Q: The target is UPF0235 protein MCO_01188 from Bartonella, possibly just one domain of it, and the binder is an 88-residue helical minibinder.

The target sequence is: MFHKFDTNGLSLFVYLIPKASVDRIMGIESRNNGKQYLVVRLRAVPEDGKANKALIKFLAKQWKIPSSCISLKSGTTSRYKQLHFSTYLEELKQIWQSLEEHTSK

The starting binder is: SEEERLRRERKRLVEEAFRVMEEALEIARRLPGEKELMLDLLNQSFEELSSEGSVSEEEYIARLRAQIAKQKAAIREARRRAREQAAQ

Co-folded model of the target and the binder:
Amino acid sequence: MFHKFDTNGLSLFVYLIPKASVDRIMGIESRNNGKQYLVVRLRAVPEDGKANKALIKFLAKQWKIPSSCISLKSGTTSRYKQLHFSTYLEELKQIWQSLEEHTSK
Amino acid sequence: SEEERLRRERKRLVEEAFRVMEEALEIARRLPGEKELMLDLLNQSFEELSSEGSVSEEEYIARLRAQIAKQKAAIREARRRAREQAAQ
């Protein structure tokens, strides 16, 4: 699974492609390690936390949640990232609707 | 039409799934002994919700119905156990 709940919210496993031509959620993909990731493309460069900050801002905007609800749990210097979302039902619905759009025609 | 009927049923089930997930989260927070079971069911329910587009509309509806029923049954059992514990 690309997600994991705890009592304080939801963790998502993200594969970040930096220096891309667009900012876009690409969908859920299995990677070479056999695990599932939400693949995100960003224009931001990978250096010095810039891509991490851009990832948080991008997802906050896409899912209409405060960026303060998103924290990076692991992957500071890796493309393989774990984000934690302090979510309630309404934010979860926004995340789900966004994922539906990227997996539907 | 049948297509409209399926779309309305899917929408109804999606809303129900989120409602039941909220209930499970409340139990996980309130009843520590039930936390791991409730979180496991939350993960399963979100996985089923996220399978839209991977299967037919009919199969998606069937999976959501089954998961909602499973989660409701687990919630009932968790509440029953809590009542038994309080009566001791």
């Amino acid at each position: 699974m690309f997600h994991k709940f705890d009592t304080n919210g939801l963790s998502l496993f993200v594969y970040l492609i930096p220096k891309a031509s667009v900012d876009r959620i690409m969908g859920i993909e299995s990677r070479n390690n056999g695990k599932q990731y939400l693949v995100v493309r960003l224009r931001a460069v990978p250096e010095d936390g810039k891509a991490n900050k851009a990832l948080i801002k991008f997802l906050a905007k896409q899912w209409k949640i405060p960026s303060s609800c998103i924290s990076l749990k692991s992957g500071t210097t890796s493309r393989y990232k774990q984000l934690h979302f302090s979510t309630y039902l309404e934010e979860l619905k926004q995340i789900w609707q966004s994922l539906e759009e990227h997996t539907s025609k | 039409s049948e297509e409209e009927r399926l779309r309305r049923e899917r929408k109804r089930l999606v809303e129900e799934a989120f409602r039941v997930m909220e209930e499970a989260l409340e139990i996980a927070r309130r009843l520590p002994g039930e936390k791991e079971l409730m979180l496991d069911l939350l993960n399963q329910s979100f996985e089923e919700l996220s399978s839209e587009g991977s299967v037919s509309e009919e199969e998606y509806i069937a999976r959501l119905r089954a998961q909602i029923a499973k989660q409701k049954a687990a919630i009932r059992e968790a509440r029953r156990r809590a009542r038994e514990q309080a009566a001791q």

Where does the binder sit?

A: It lies across two parts of the target: the strand and loops at the N-terminus, including F2, H3, F5 and T7, and a helix bearing L89, L92, K93, W96, L99 and E100. Every structure and outcome here comes from computer prediction, with nothing measured in a lab.

Q: Each round edits the parent sequence, meaning the best binder so far. In your opinion, does F18M+E47G push predicted affinity up or down?

A: Down. In binder helix 1, F18 rests against the target's L89, L92, K93 and W96, and methionine loses L89. In helix 2, E47 touches the target's M1 and hydrogen-bonds to its H3, whereas glycine only grazes H3. Either loss could be responsible.

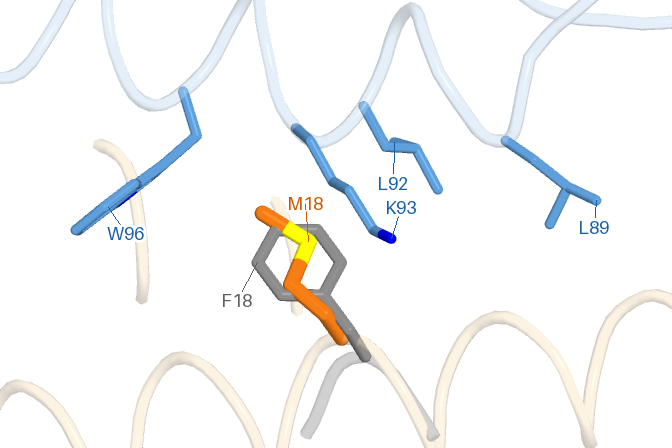
F18M beside target L89, L92, K93 and W96, with the old side chain gray, the new one orange and target residues blue. Only one of the repeated predictions is pictured each time, with dashes for its possible hydrogen bonds; the text follows the consensus of the predictions, so the two can differ.

Q: True or false: relative to the parent sequence, L39Y is predicted to favor binding.

A: False; it is predicted to disfavor binding strongly. L39, in binder helix 2, lies against the target's F5 and D6. With tyrosine, the binder has no reliable placement, perhaps because the larger ring does not fit there.

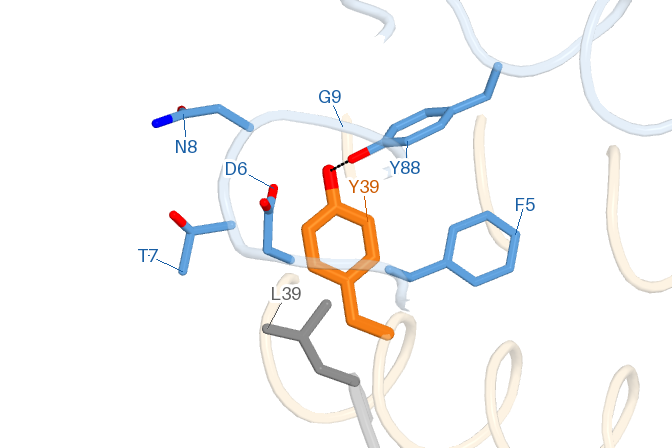
L39Y with target F5, D6, T7 and neighboring residues.

Q: Tell me plainly whether R10V+F18M helps or harms modelled binding.

A: It harms it badly in the model. Valine cannot make the salt bridge from R10, in binder helix 1, to the target's E100, and methionine again removes the ring facing the target helix. The resulting complex is too uncertain to divide the blame.

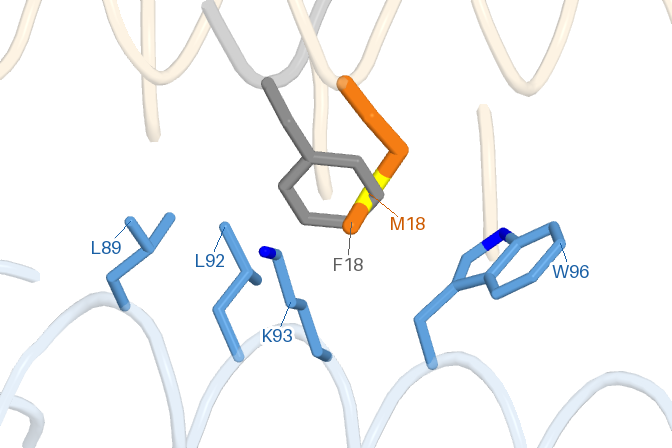
F18M with target L89, L92, K93 and W96.

Q: Evaluate the effect of L49M on computed affinity.

A: No discernible effect is predicted. L49, in binder helix 2, hydrogen-bonds to the target's W96 through its backbone. Methionine keeps that bond and adds some packing against W96, without evident benefit, so leucine stays.

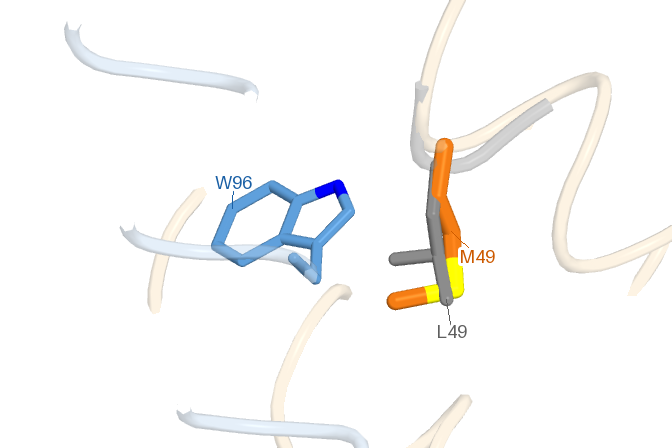
L49M beside target W96.

Q: For predicted binding, is K35L+S50Y an improvement or a regression?

A: A large regression. In binder helix 2, K35 touches the target's T7 and S50 its F2. Both edits make these sites more hydrophobic, and tyrosine adds considerable bulk, but no dependable arrangement emerges to show which is at fault.

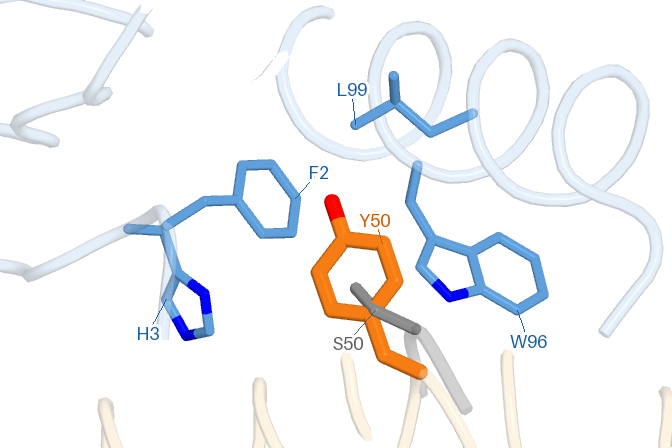
S50Y with target F2, H3, W96 and L99.

Q: Would you expect E47D to move affinity up or down?

A: Neither direction, it seems from the prediction. The shorter aspartate still touches the target's M1 but loses the hydrogen bond to its H3, which suggests that bond contributes little. The parent sequence keeps glutamate.

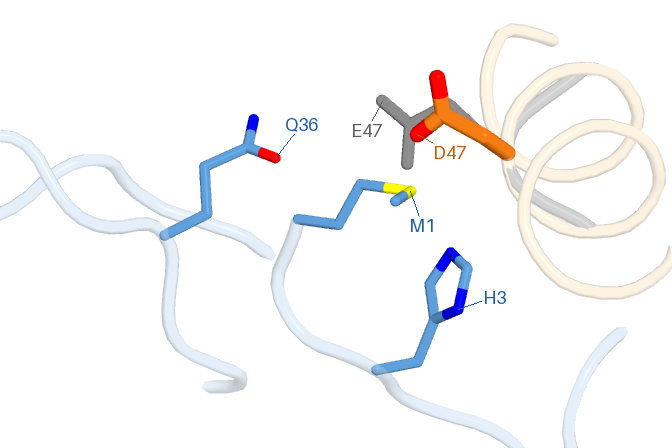
E47D with target M1, H3 and Q36.

Q: True or false: L42Q favors binding in the model.

A: False; predicted binding is far weaker. L42, in binder helix 2, sits against the target's F5, and the glutamine variant cannot be placed with confidence. A polar amide is probably a poor partner for that aromatic ring.

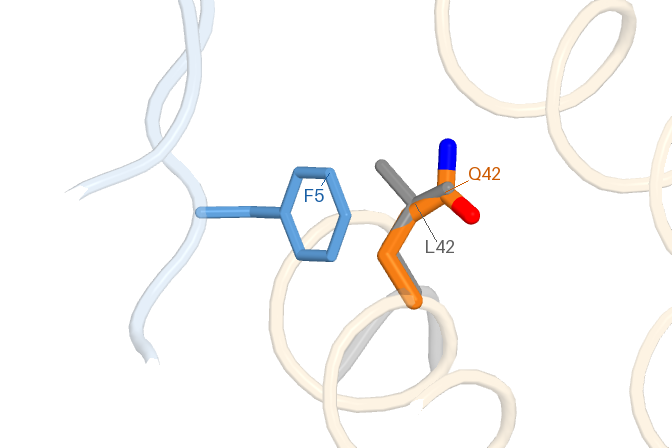
L42Q beside target F5, with the variant laid onto the parent's pose.

Q: Does V14K+E47S help or harm predicted binding?

A: It harms it greatly. V14, in binder helix 1, meets the target's W96, while E47 reaches the target's M1 and H3. The variant's contacts are uncertain. Putting a charge into a hydrophobic contact is a plausible cost, but the edits are not separated here.

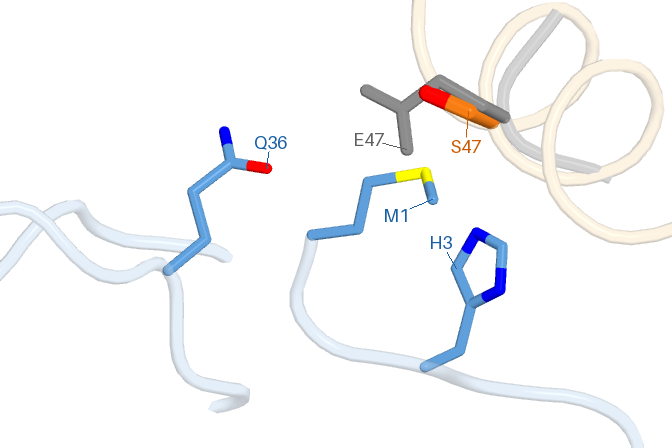
E47S with target M1, H3 and Q36.

Q: What effect does L49I have on computed affinity?

A: Computed affinity decreases. The parent's backbone hydrogen bond to the target's W96 can no longer be confirmed, because the docking becomes unsure. Since methionine is tolerated here, isoleucine's branching next to the backbone may sit less comfortably in this helix.

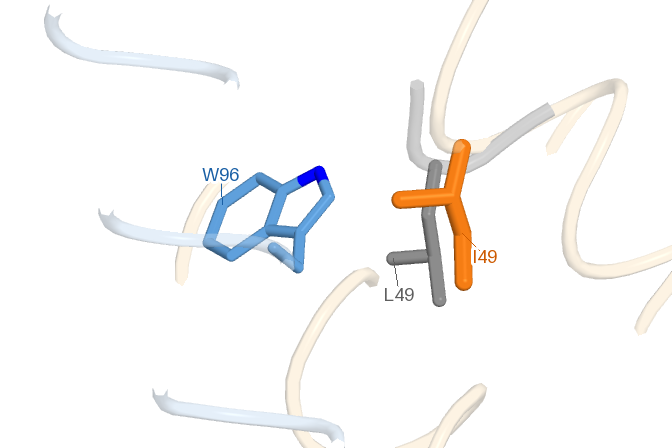
L49I beside target W96.

Q: In modelled binding, is E52R an improvement or a regression over the parent sequence?

A: An improvement, and it is carried forward. E52, in binder helix 2, holds a negative charge close to the target's negative E100. Arginine still touches E100 and gains a backbone hydrogen bond to the target's T103. Relief of charge repulsion is the likely explanation.

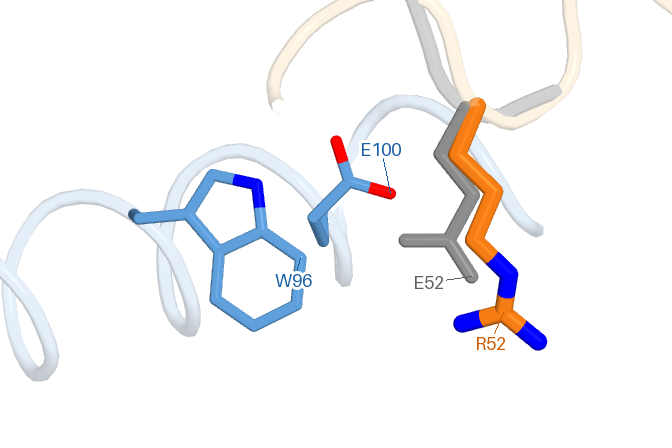
E52R with target W96 and E100.

Q: I'd welcome your view on whether V14Y+R29T sends predicted affinity up or down.

A: Far down. In binder helix 1, V14 contacts the target's W96, and R29 hydrogen-bonds to the target's Y88 and the backbone of its T7. Tyrosine may crowd W96 and threonine may be too short for those bonds, but the variant gives no trustworthy structure to check against.

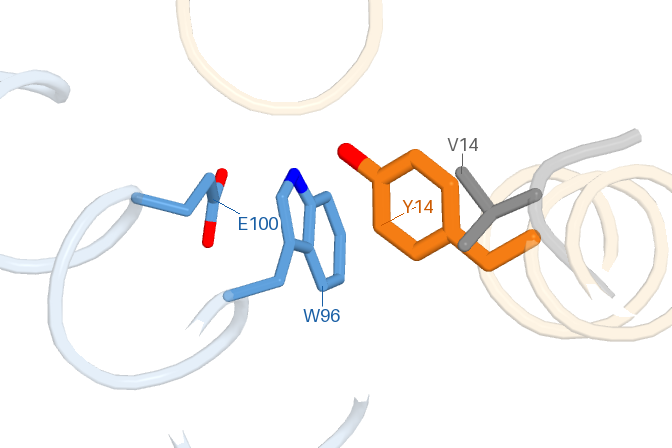
V14Y with target W96 and E100.

Q: True or false: S54K is expected to favor binding.

A: False; predicted binding is about unchanged. S54, in binder helix 2, has no consistent target contact, and lysine merely brushes the target's Q36. The position appears peripheral, and serine stays.

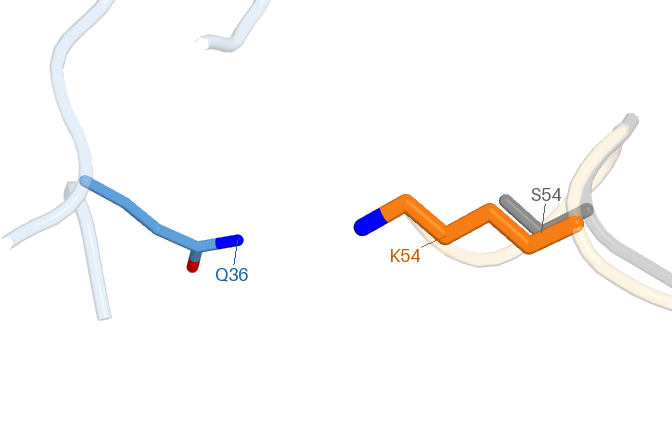
S54K beside target Q36.

Q: Plainly, does L42F help or harm binding in the model?

A: It harms modelled binding severely. Phenylalanine keeps the contact with the target's F5 and also reaches its L89 and L92. However, binder M21 loses the target's F5, binder L25 loses the target's T7, and binder R29 loses its hydrogen bond to that threonine's backbone. The larger ring seems to gain local contacts by prying neighboring ones apart.

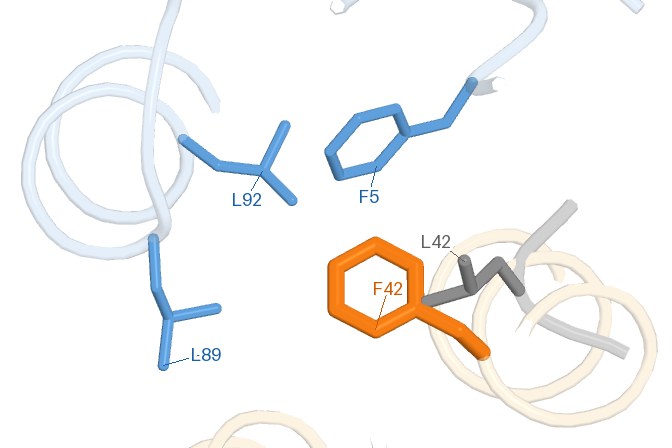
L42F with target F5, L89 and L92.

Q: Evaluate what L25M does to predicted affinity.

A: Predicted affinity increases, so L25M joins E52R in the parent sequence. L25, in binder helix 1, touches the target's T7 and Y88, while methionine retains only T7. The contacts do not explain the gain.

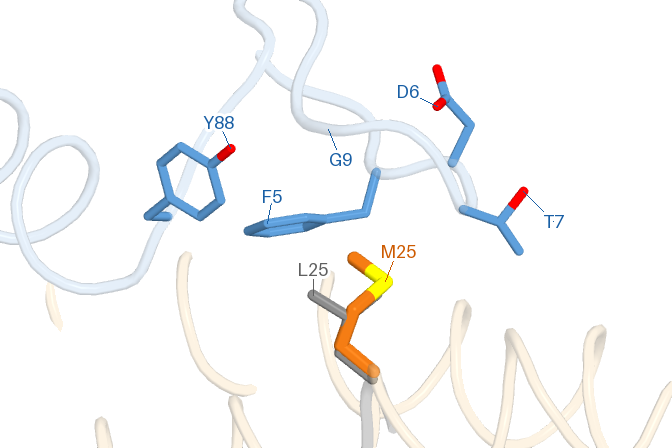
L25M with target F5, D6, T7, G9 and Y88.

Q: Is R29M an improvement or a regression in computed binding?

A: A steep regression. Methionine still lies against the target's T7, but its side chain cannot donate arginine's hydrogen bond to the backbone there. Binder N43 gains a hydrogen bond to the target's H3 and contact with its K4, apparently without making up the loss.

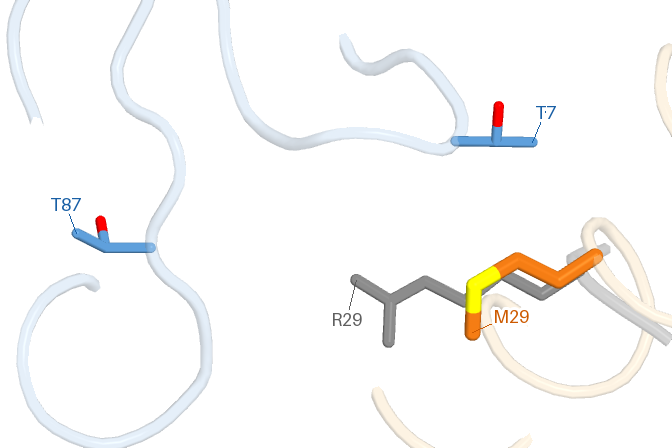
R29M with target T7 and T87.

Q: And does R29N push expected affinity up or down?

A: Sharply down. Asparagine can donate hydrogen bonds, but it is short and hardly reaches the target's T7. The backbone bond disappears, and binder M25 loses its contact with that threonine too. Together with R29M, this suggests the position needs both length and a donor.

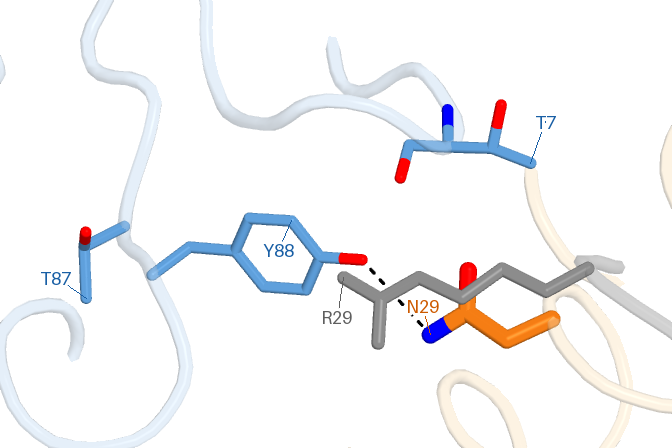
R29N with target T7, T87 and Y88.

Q: True or false: Y60W would favor modelled binding.

A: False; modelled binding is essentially unaffected. Y60, in binder helix 3, only skims the target's W96, and tryptophan makes no lasting target contact. There seems little to gain or lose, and tyrosine stays.

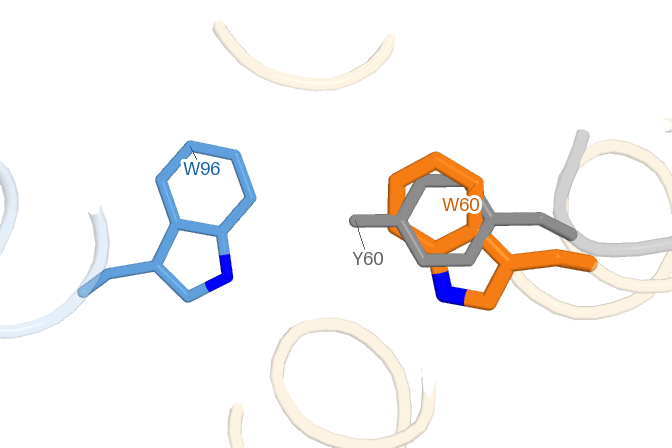
Y60W beside target W96.

Q: Tell me whether F18Q+S50K helps or harms predicted binding.

A: It harms it heavily. Glutamine replaces the ring lying on the target's L89, L92, K93 and W96, and lysine brings a charge to where serine lightly meets the target's F2, W96 and L99. Both may be too polar for these surfaces, though the variant's placement is unresolved.

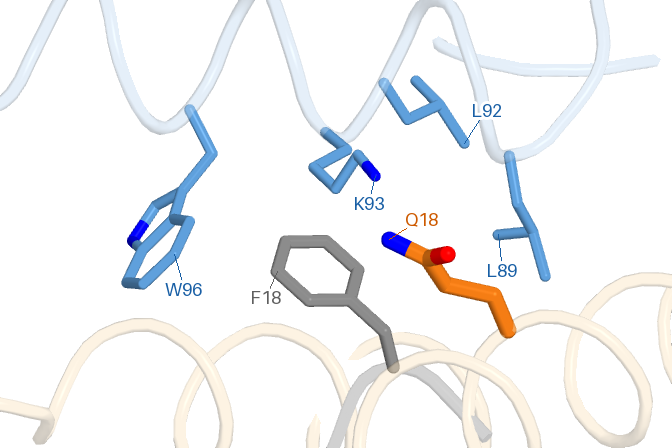
F18Q with target L89, L92, K93 and W96.

Q: How does S50L+Q85R affect computed affinity?

A: Computed affinity increases, and both edits are kept. Where serine scarcely reaches the target's F2, W96 and L99, leucine nestles against them. Position 85, in binder helix 3, has no stable target contact before or after. Filling the hydrophobic patch is a plausible explanation, but neither edit is tested alone.

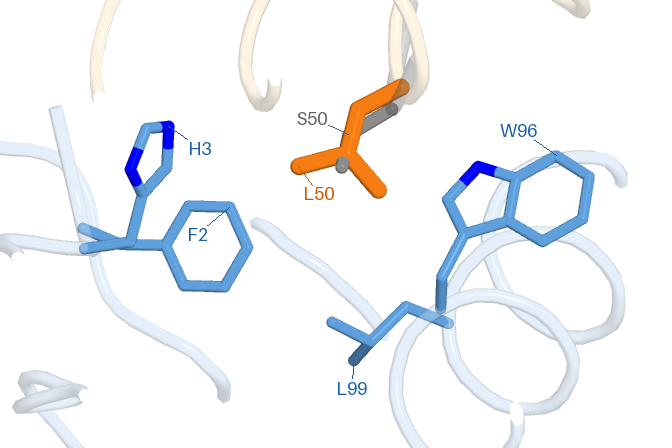
S50L with target F2, H3, W96 and L99.

Q: Which design comes out best overall?

A: The one carrying L25M+S50L+E52R+Q85R. Its predicted binding is far better than the starting binder's, and its interface is modelled with confidence, now including a salt bridge from binder R52 to the target's E100.

Its sequence is: SEEERLRRERKRLVEEAFRVMEEAMEIARRLPGEKELMLDLLNQSFEELLSRGSVSEEEYIARLRAQIAKQKAAIREARRRARERAAQ

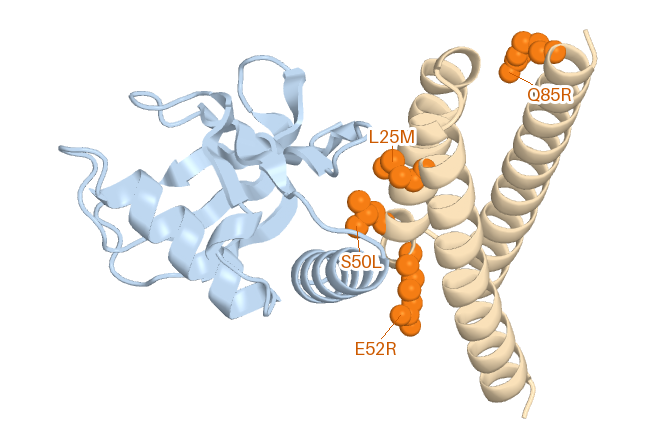
The whole final complex, with the target pale blue, the binder pale orange and side chains that differ from the start as orange spheres.

Q: What does this target want from a binder?

A: The predictions favor a closely fitted hydrophobic center. Binder M21, L39, L42 and F46 gather around the target's F5, while binder V14, F18, F46, L49 and L50 surround its W96. Leucine is preferred among the residues tried at 39 and 42, and leucine or methionine suits 49. Valine at 14, phenylalanine at 18 and leucine at 50 also look suitable, although that evidence comes from paired edits.

Around this center, the predictions favor arginine at binder position 29 to reach the backbone of the target's T7, methionine nearby at binder position 25, and a positive side chain at binder position 52, facing the target's E100. Binder E15 pairs with the target's K93, and binder N43 hydrogen-bonds to the backbone of the target's F5, but no round tests either.

The changes to avoid in the binder, according to the predictions, are aromatic bulk at 39 or 42, a polar amide at 42, isoleucine at 49, a negative charge at 52, and a side chain at 29 that gives up the hydrogen bond to the target's backbone.